A nanobody against an archaeal secondary thiamine-phosphate synthase enzyme

The target is a secondary thiamine-phosphate synthase enzyme from the DPANN group.

Target sequence: MMKTIGINTTKKEEILDITPRIEEIIQESGVKEGLCSIYSKHTTASIIINENDDPCVQEDILKFFSQTVKKGVWTHDFSGRCDRDQNGNCHIKASMIGPSETVPIKDGKLLLGRWQSIFFCEFDGPRSPREIVVTILGRE

Starting nanobody, numbered sequentially along the chain: EVQLVESGGGQVETGGSLRLSCQASGSTDDIRYYAWFRQRPGKEREFVATIGRSPAFPTYGSSVKGRFTISRDNAKSTVYLQMNSLKPEDTAVYYCYASGPRSSSWGQGTQVTVSS

Backbone model:
């Protein structure tokens, strides 16, 4: 089963919990055992699994990438042979994390630890739509 | 196991407000997140909002962002959905959903009807 989640982001950077939407897709599929692939179709956004309990963790993740990957110093930002979208830092941040996660399915649920959620990370918002492809593969 | 009971549905005019409640009972310490979904007449169930253990970063569906607010009171094991600036398109059965490592549960739903 393959489904697309559409998201409209409203901030320059934000971290959005997409776990409930993925679990509903798994329930619709009827798959009890298998794999779930979560894939972002965008070069300036990413998929991450991290803690859903402490908001400071999410703030620290964004702070780290902003401090490490400075805006406005990349060739993409100002070379005449490039797009000059002023988002070179956004592409680099997304590349450091990656566009996808794979999570096992057990007993019809995502096999996540107590503290884990699946997040969509926007680095170059606002954007509409952002598309996330969820693919469910059942055990043969 | 967790049981969920929604309340606060009803009829309201366009532009009005309602506050839905979802009371959780049972093994509520295991719940990783709560969510609201809705099913409009003749449509598939759609995501409305979710809140994890941290209320600081709720996530909203695109059609309700800016108008609806999800919140939770952990002491009362209760989740709320404050719905403002209601439109006829918000007419639906609203379902509470709770998920944790071992199980998930749906409430029975509460009807919200927004009249023109």
């Amino acid at each position: 089963m393959m489904k697309t989640i559409g998201i409209n982001t409203t901030k320059k950077e934000e971290i959005l919990d997409i776990t409930p939407r993925i679990e509903e897709i798994i329930q619709e599929s009827g798959v009890k055992e298998g794999l779930c692939s979560i894939y972002s179709k965008h070069t300036t956004a990413s998929i991450i699994i991290n803690e859903n309990d402490d908001p400071c963790v999410q703030e620290d993740i964004l702070k780290f990438f902003s401090q490490t990957v400075k805006k406005g110093v990349w060739t993409h930002d100002f070379s005449g042979r490039c797009d000059r979208d002023q988002n070179g830092n956004c592409h680099i941040k997304a590349s450091m994390i990656g566009p996808s996660e794979t999570v096992p399915i057990k007993d019809g649920k995502l096999l996540l630890g107590r503290w884990q959620s699946i997040f969509f990370c926007e680095f170059d918002g606002p954007r509409s739509p952002r598309e996330i492809v969820v693919t469910i593969l059942g055990r043969e | 196991e967790v049981q969920l009971v929604e309340s606060g549905g009803g009829q309201v005019e366009t532009g009005g407000s309602l506050r839905l409640s979802c009371q959780a009972s049972g093994s509520t310490d295991d719940i990783r997140y709560y969510a609201w979904f809705r099913q409009r007449p003749g449509k598939e169930r759609e995501f409305v909002a979710t809140i994890g253990r941290s209320p600081a970063f709720p996530t909203y569906g695109s059609s309700v962002k800016g108008r609806f607010t999800i919140s939770r009171d952990n002491a009362k094991s209760t989740v709320y959905l404050q719905m403002n600036s209601l439109k006829p398109e918000d007419t639906a059965v609203y379902y509470c959903y709770a998920s944790g490592p071992r199980s998930s549960s749906w409430g029975q739903g509460t009807q919200v009807t927004v009249s023109s």

All structures and binding effects here are model predictions, and experiments might show something different.

The first candidate changes R to F at position 53, in the binder's CDR2. Its predicted binding is on par with that of the starting design, which stays as our reference. The arginine lies against the target's D53 and W115, uncomfortably near the positive charge of its R114. Phenylalanine keeps the D53 and W115 contacts and removes the repulsion, but it also gives up a charge that could complement D53, so the effects may cancel.

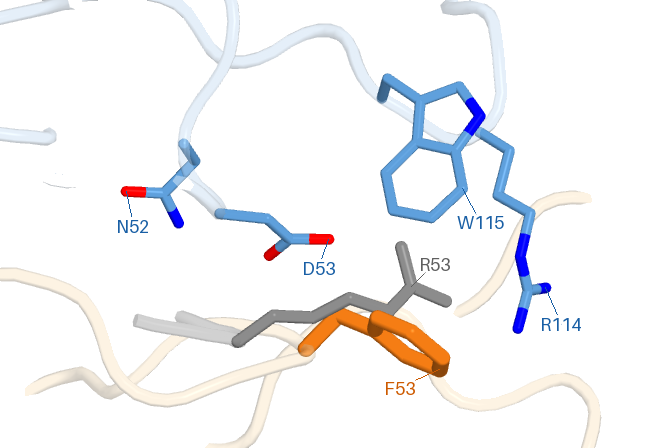
R to F at position 53 beside the target's N52, D53, R114 and W115, with the old side chain in gray, the new one in orange and target residues in blue. Here and below, any dashes link polar atoms that lie close in one sampled model; only those that persist from model to model count as bonds in the text.

The next candidate changes T to H at position 59, also in CDR2. Once this mutation is made, the predicted interaction is severely undermined, and the reference stands. Threonine rests on the target's L16 and D17 and hydrogen bonds to the backbone of D17. Histidine loses that bond and only grazes these residues and R21, while the binder's A35 loses contact with the target's P20. A short hydroxyl side chain seems to fit this strand in a way that a larger ring cannot.

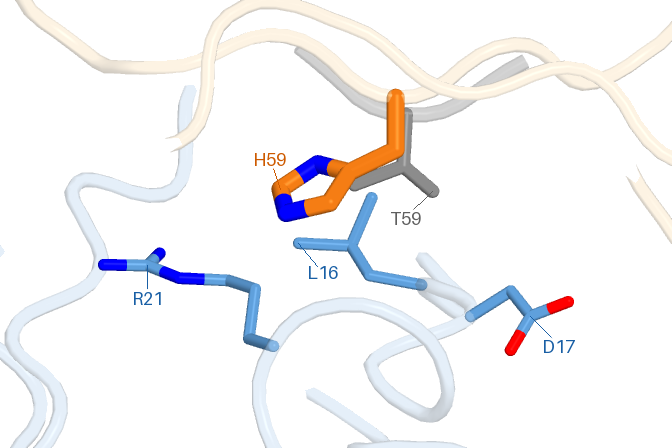
T to H at position 59, with the target's L16, D17 and R21.

In CDR3, a candidate changes S to F at position 103. It is predicted to bind more avidly than the reference, and it takes over that role. Serine only brushes the target's K109, whereas the new residue hydrogen bonds to it through the backbone, and the binder's neighboring S104 now bonds to K109 too. CDR1 meanwhile gives up bonds to the target's R114 and L112. Since the ring makes no evident contact of its own, the benefit may come from how the loop settles.

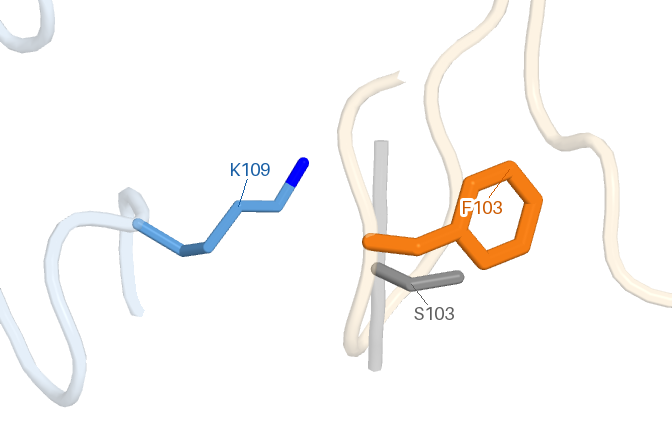
S to F at position 103, with the target's K109.

With F103 in place, the next mutation is S to G at position 104. Think of it as a predicted downgrade to binding, so the reference is unchanged. The serine hydrogen bonds to the target's Q27 and K109, while glycine keeps only a faint contact with K109. Removing the side chain probably costs polar anchoring and may loosen the loop as well.

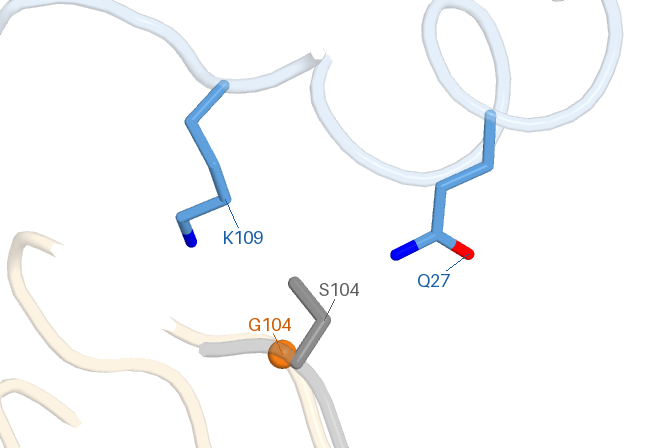
S to G at position 104, with the target's Q27 and K109.

Another candidate combines T to N at position 50, in CDR2, with S to L at position 104. The pair seems strongly unfavorable to predicted binding and is not kept. Threonine contacts the target's D17 and P20, but asparagine retains only P20. Leucine lies against the target's Q27 and K109 without serine's hydrogen bonds, and the binder's S99, G100 and F103 also stop bonding to K109. New CDR1 contacts with the target's R114 and E23 apparently do not compensate. Because the mutations arrive together, we cannot assign the damage to either.

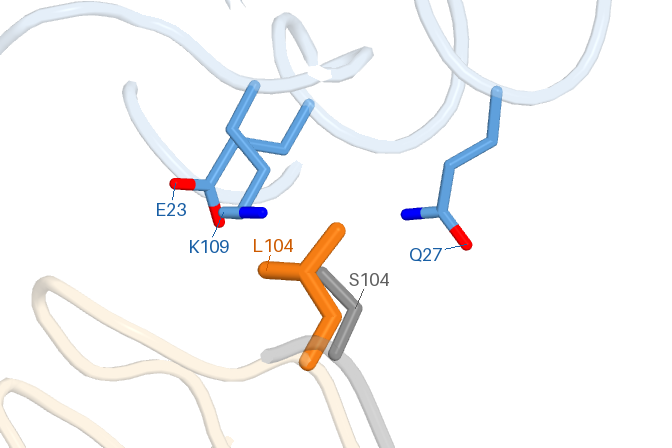
S to L at position 104, with the target's E23, Q27 and K109.

Next comes S to Y at position 104. Given this mutation, the model expects improved binding, and the candidate becomes the reference. In place of serine's bonds to the target's Q27 and K109, tyrosine spreads across E23, Q27 and K109 and hydrogen bonds to the backbone of L110. The binder's R32 also gains a salt bridge to the target's E23. As in the previous candidate, S99, G100 and F103 lose their bonds to K109, so that loss alone need not be harmful. A broad ring with a polar tip plausibly makes up for it by covering the nonpolar stems of charged and polar side chains while reaching the backbone beyond.

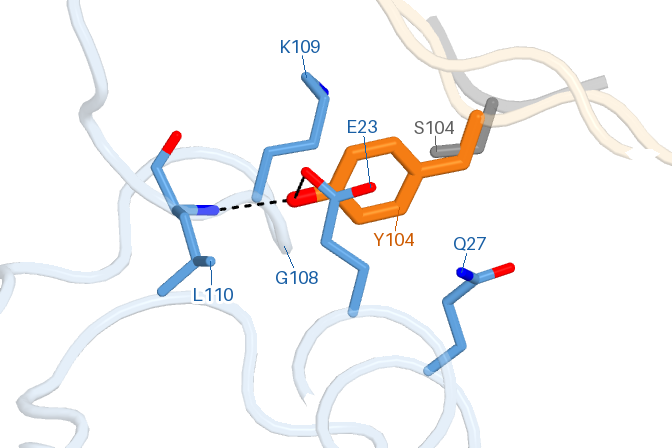
S to Y at position 104, with the target's E23, Q27, G108, K109 and L110.

Now carrying F103 and Y104, the binder receives D to E at position 30, in CDR1. This variant is expected to bind about as well as the reference, which we keep. Although the binder's D30 forms a salt bridge with the target's R114 in some other designs, neither acid holds a steady contact here. Lengthening an unengaged side chain while keeping its charge would be expected to matter little.

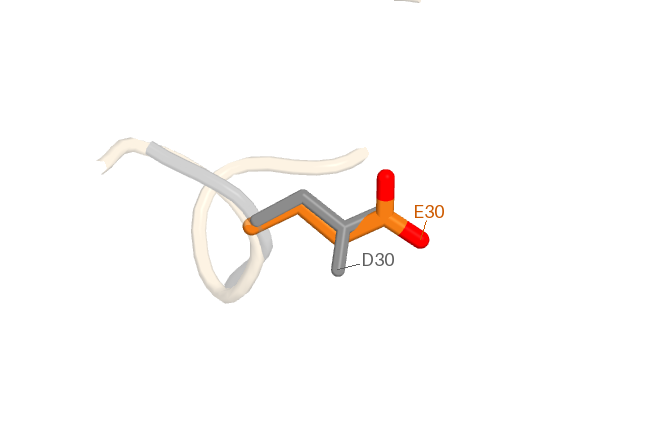
D to E at position 30, with no target residue close enough to be drawn.

The following candidate pairs G to N at position 52, in CDR2, with P to T at position 101, in CDR3. Once both are made, the predicted interaction is essentially preserved, and neither is carried forward. The glycine scarcely meets the target's N52 (the shared number is a coincidence), while the asparagine bonds to its backbone. Threonine trades proline's slight contact with the target's K109 for a place against R114. The binder's R32 gains bonds to the backbone of the target's R114 and Q116, but its T50 and T59 no longer rest on D17. Gains and losses may simply balance.

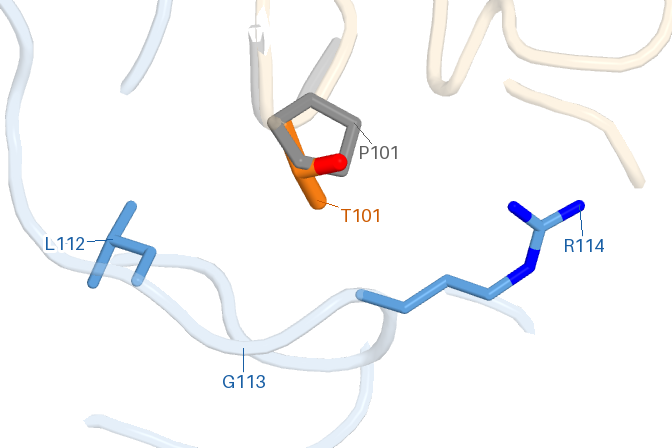
P to T at position 101, with the target's L112, G113 and R114.

A further CDR3 candidate changes R to S at position 102. It is predicted to bind about as well as the reference, which stays. Both residues only skim the target's K109, and nothing else shifts. Even a marked change in size and charge can evidently pass unnoticed at the margin of an interface.

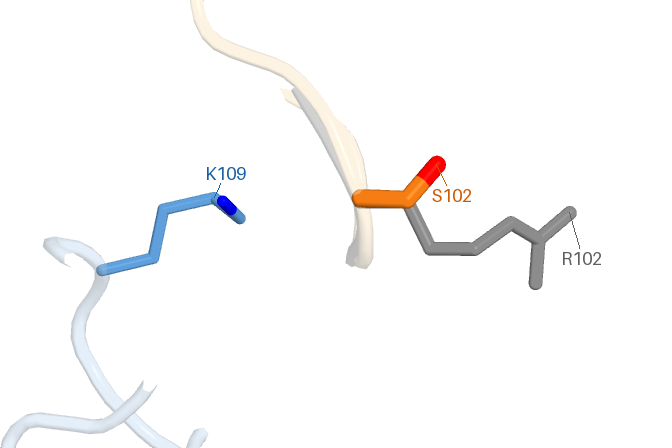
R to S at position 102, with the target's K109.

The next mutation is Y to V at position 104. Think of it as a large downgrade to predicted binding, so tyrosine stays. Valine touches only the target's Q27, giving up E23, K109 and the bond to the L110 backbone. The binder's R32 and Y33 also let go of the target's E23 and find other partners. Valine is probably too short to span this site, and the changes in CDR1 suggest that the tyrosine helps position the wider interface.

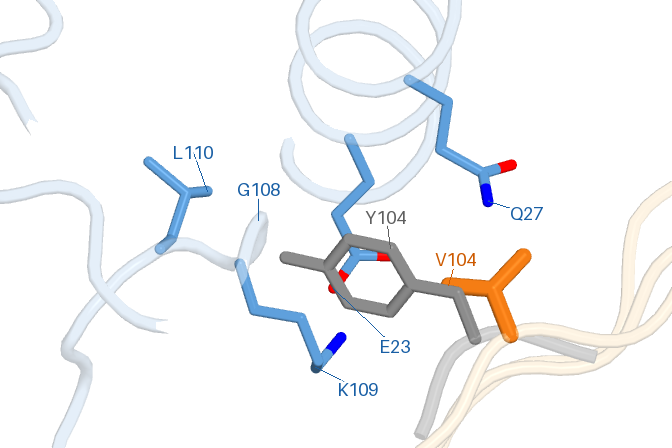
Y to V at position 104, with the target's E23, Q27, G108, K109 and L110.

Another candidate changes S to K at position 99, in CDR3. This seems highly unfavorable to predicted binding, and the reference holds. The serine hydrogen bonds to the target's E23, so a lysine might look like a route to a salt bridge. However, the model cannot place this variant on the target with confidence, leaving no reliable new contacts to read. One possibility is that a long, positive side chain is crowded here and is repelled by the target's nearby K109.

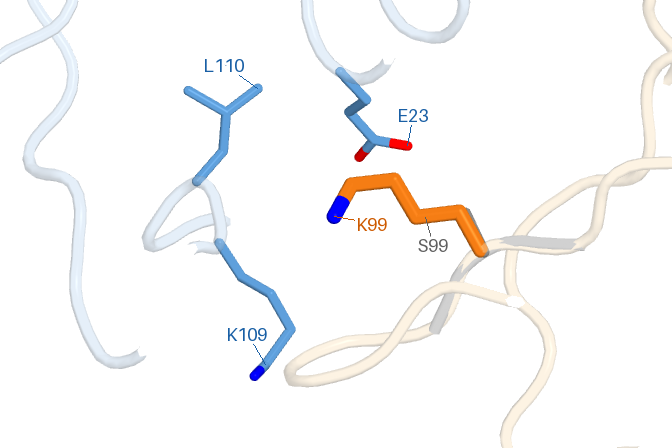
S to K at position 99, laid onto the earlier design's pose, with the target's E23, K109 and L110.

We then have S to P at position 99 together with F to L at position 103. Given these mutations, the model expects improved binding, and the candidate becomes the reference. Proline gives up serine's bond to the target's E23 and only brushes K109, as do both phenylalanine and leucine at 103. The gains lie elsewhere. The binder's R53 now rests against the target's R114 and bonds to its backbone, and the binder's Y97 switches its bond from the side chain of E23 to the backbone, though R32 loses its salt bridge to E23. Proline may stiffen CDR3 in a useful shape, but the local contacts do not explain the result, and neither mutation can take the credit alone.

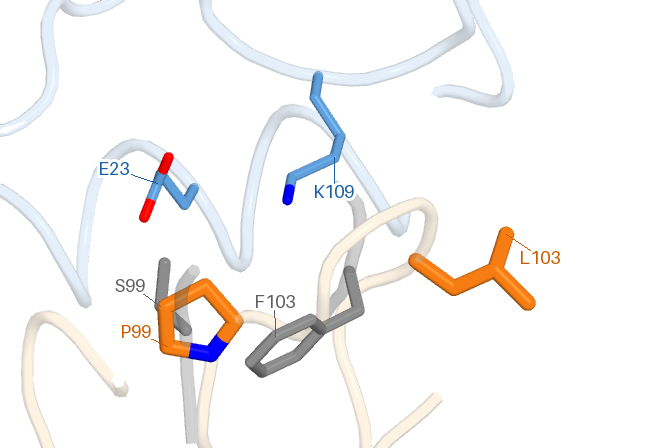
S to P at position 99 and F to L at position 103, with the target's E23 and K109.

On this background of P99, L103 and Y104, G to N at position 52 is tried by itself. The variant is expected to show weaker binding than the reference and is set aside. Where glycine makes little contact, asparagine sits against the target's N52 and bonds to both its side chain and its backbone. Yet the binder's R32 loses its bond to the target's G113, F37 leaves P20, and T50 leaves D17. Making room for a side chain may shift the binder off its other supports, so a better local contact need not mean a better interface.

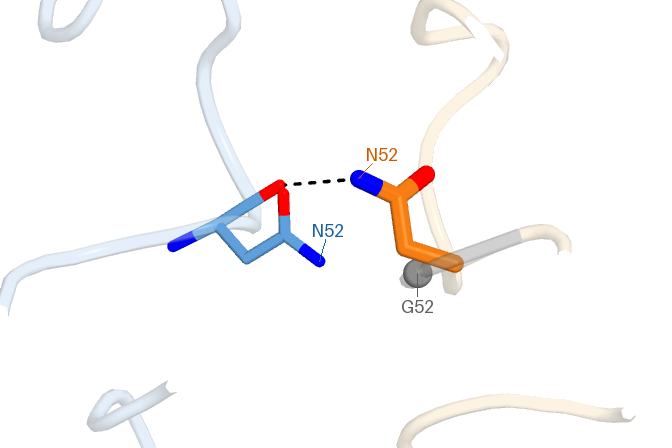
G to N at binder position 52, with the target's N52.

Also in CDR2, a candidate changes A to R at position 56. Once it is made, predicted binding is about the same, and the reference is retained. Alanine has no steady contact, while arginine reaches the target's P55. At the same time, the binder's R53 loses its salt bridge to the target's D53, which may offset the gain.

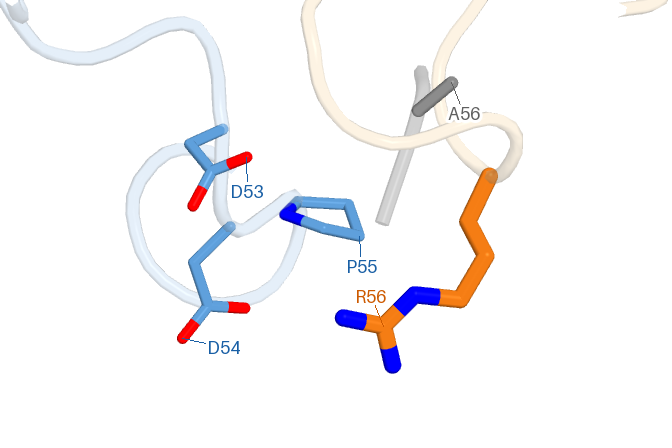
A to R at position 56, with the target's D53, D54 and P55.

The next candidate combines G to N at position 52 with A to R at position 56. It is predicted to bind less avidly than the reference and is not kept. The asparagine again bonds to the backbone of the target's N52, and the arginine again meets P55. The binder's R32 regains its salt bridge to E23, but the same contacts with the target's G113, P20 and D17 disappear as with the asparagine alone. Together with the single mutations, this points to position 52 as the likely cost.

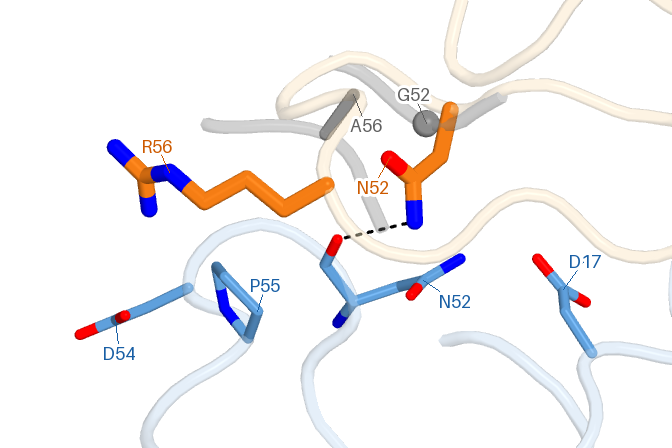
G to N at position 52 and A to R at position 56, with the target's D17, N52, D54 and P55.

The best design overall therefore carries S to P at position 99, S to L at position 103 and S to Y at position 104. It is predicted to bind far better than the starting nanobody, and its modelled interface is confident.

Final sequence: EVQLVESGGGQVETGGSLRLSCQASGSTDDIRYYAWFRQRPGKEREFVATIGRSPAFPTYGSSVKGRFTISRDNAKSTVYLQMNSLKPEDTAVYYCYAPGPRLYSWGQGTQVTVSS

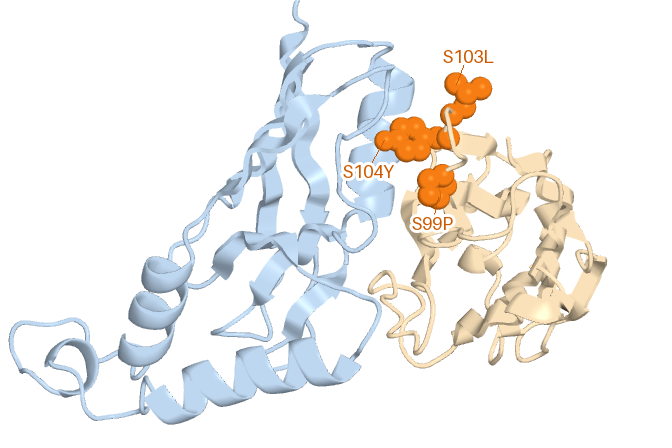
The final complex, with the target in pale blue, the binder in pale orange and the side chains that differ from the start as orange spheres.

For this target, the predictions favor a binder that covers the helix running from T19 to Q27 and holds the strand and loops beside it. The clearest preference is at binder position 104, for a large aromatic side chain with a polar tip that spans the target's E23, Q27 and K109 and reaches the L110 backbone. At position 59, they favor the small hydroxyl side chain of threonine against the target's L16 and D17. The binder's Y33, A35, F37, F47 and T50 surround the target's P20, and its Y97 and W106 bond to Q27, though none of these is tested alone.

The predictions also favor proline at binder position 99 paired with leucine at 103, and glycine at 52, since the binder's T50 loses its contact with the target's D17 in every candidate with asparagine there. Positions 30, 53, 56 and 102 tolerate the substitutions tested. The choices to avoid are histidine at 59, lysine at 99, glycine or valine at 104, asparagine at 50 combined with leucine at 104, and, more generally, a new local bond that comes at the expense of contacts across the rest of the interface.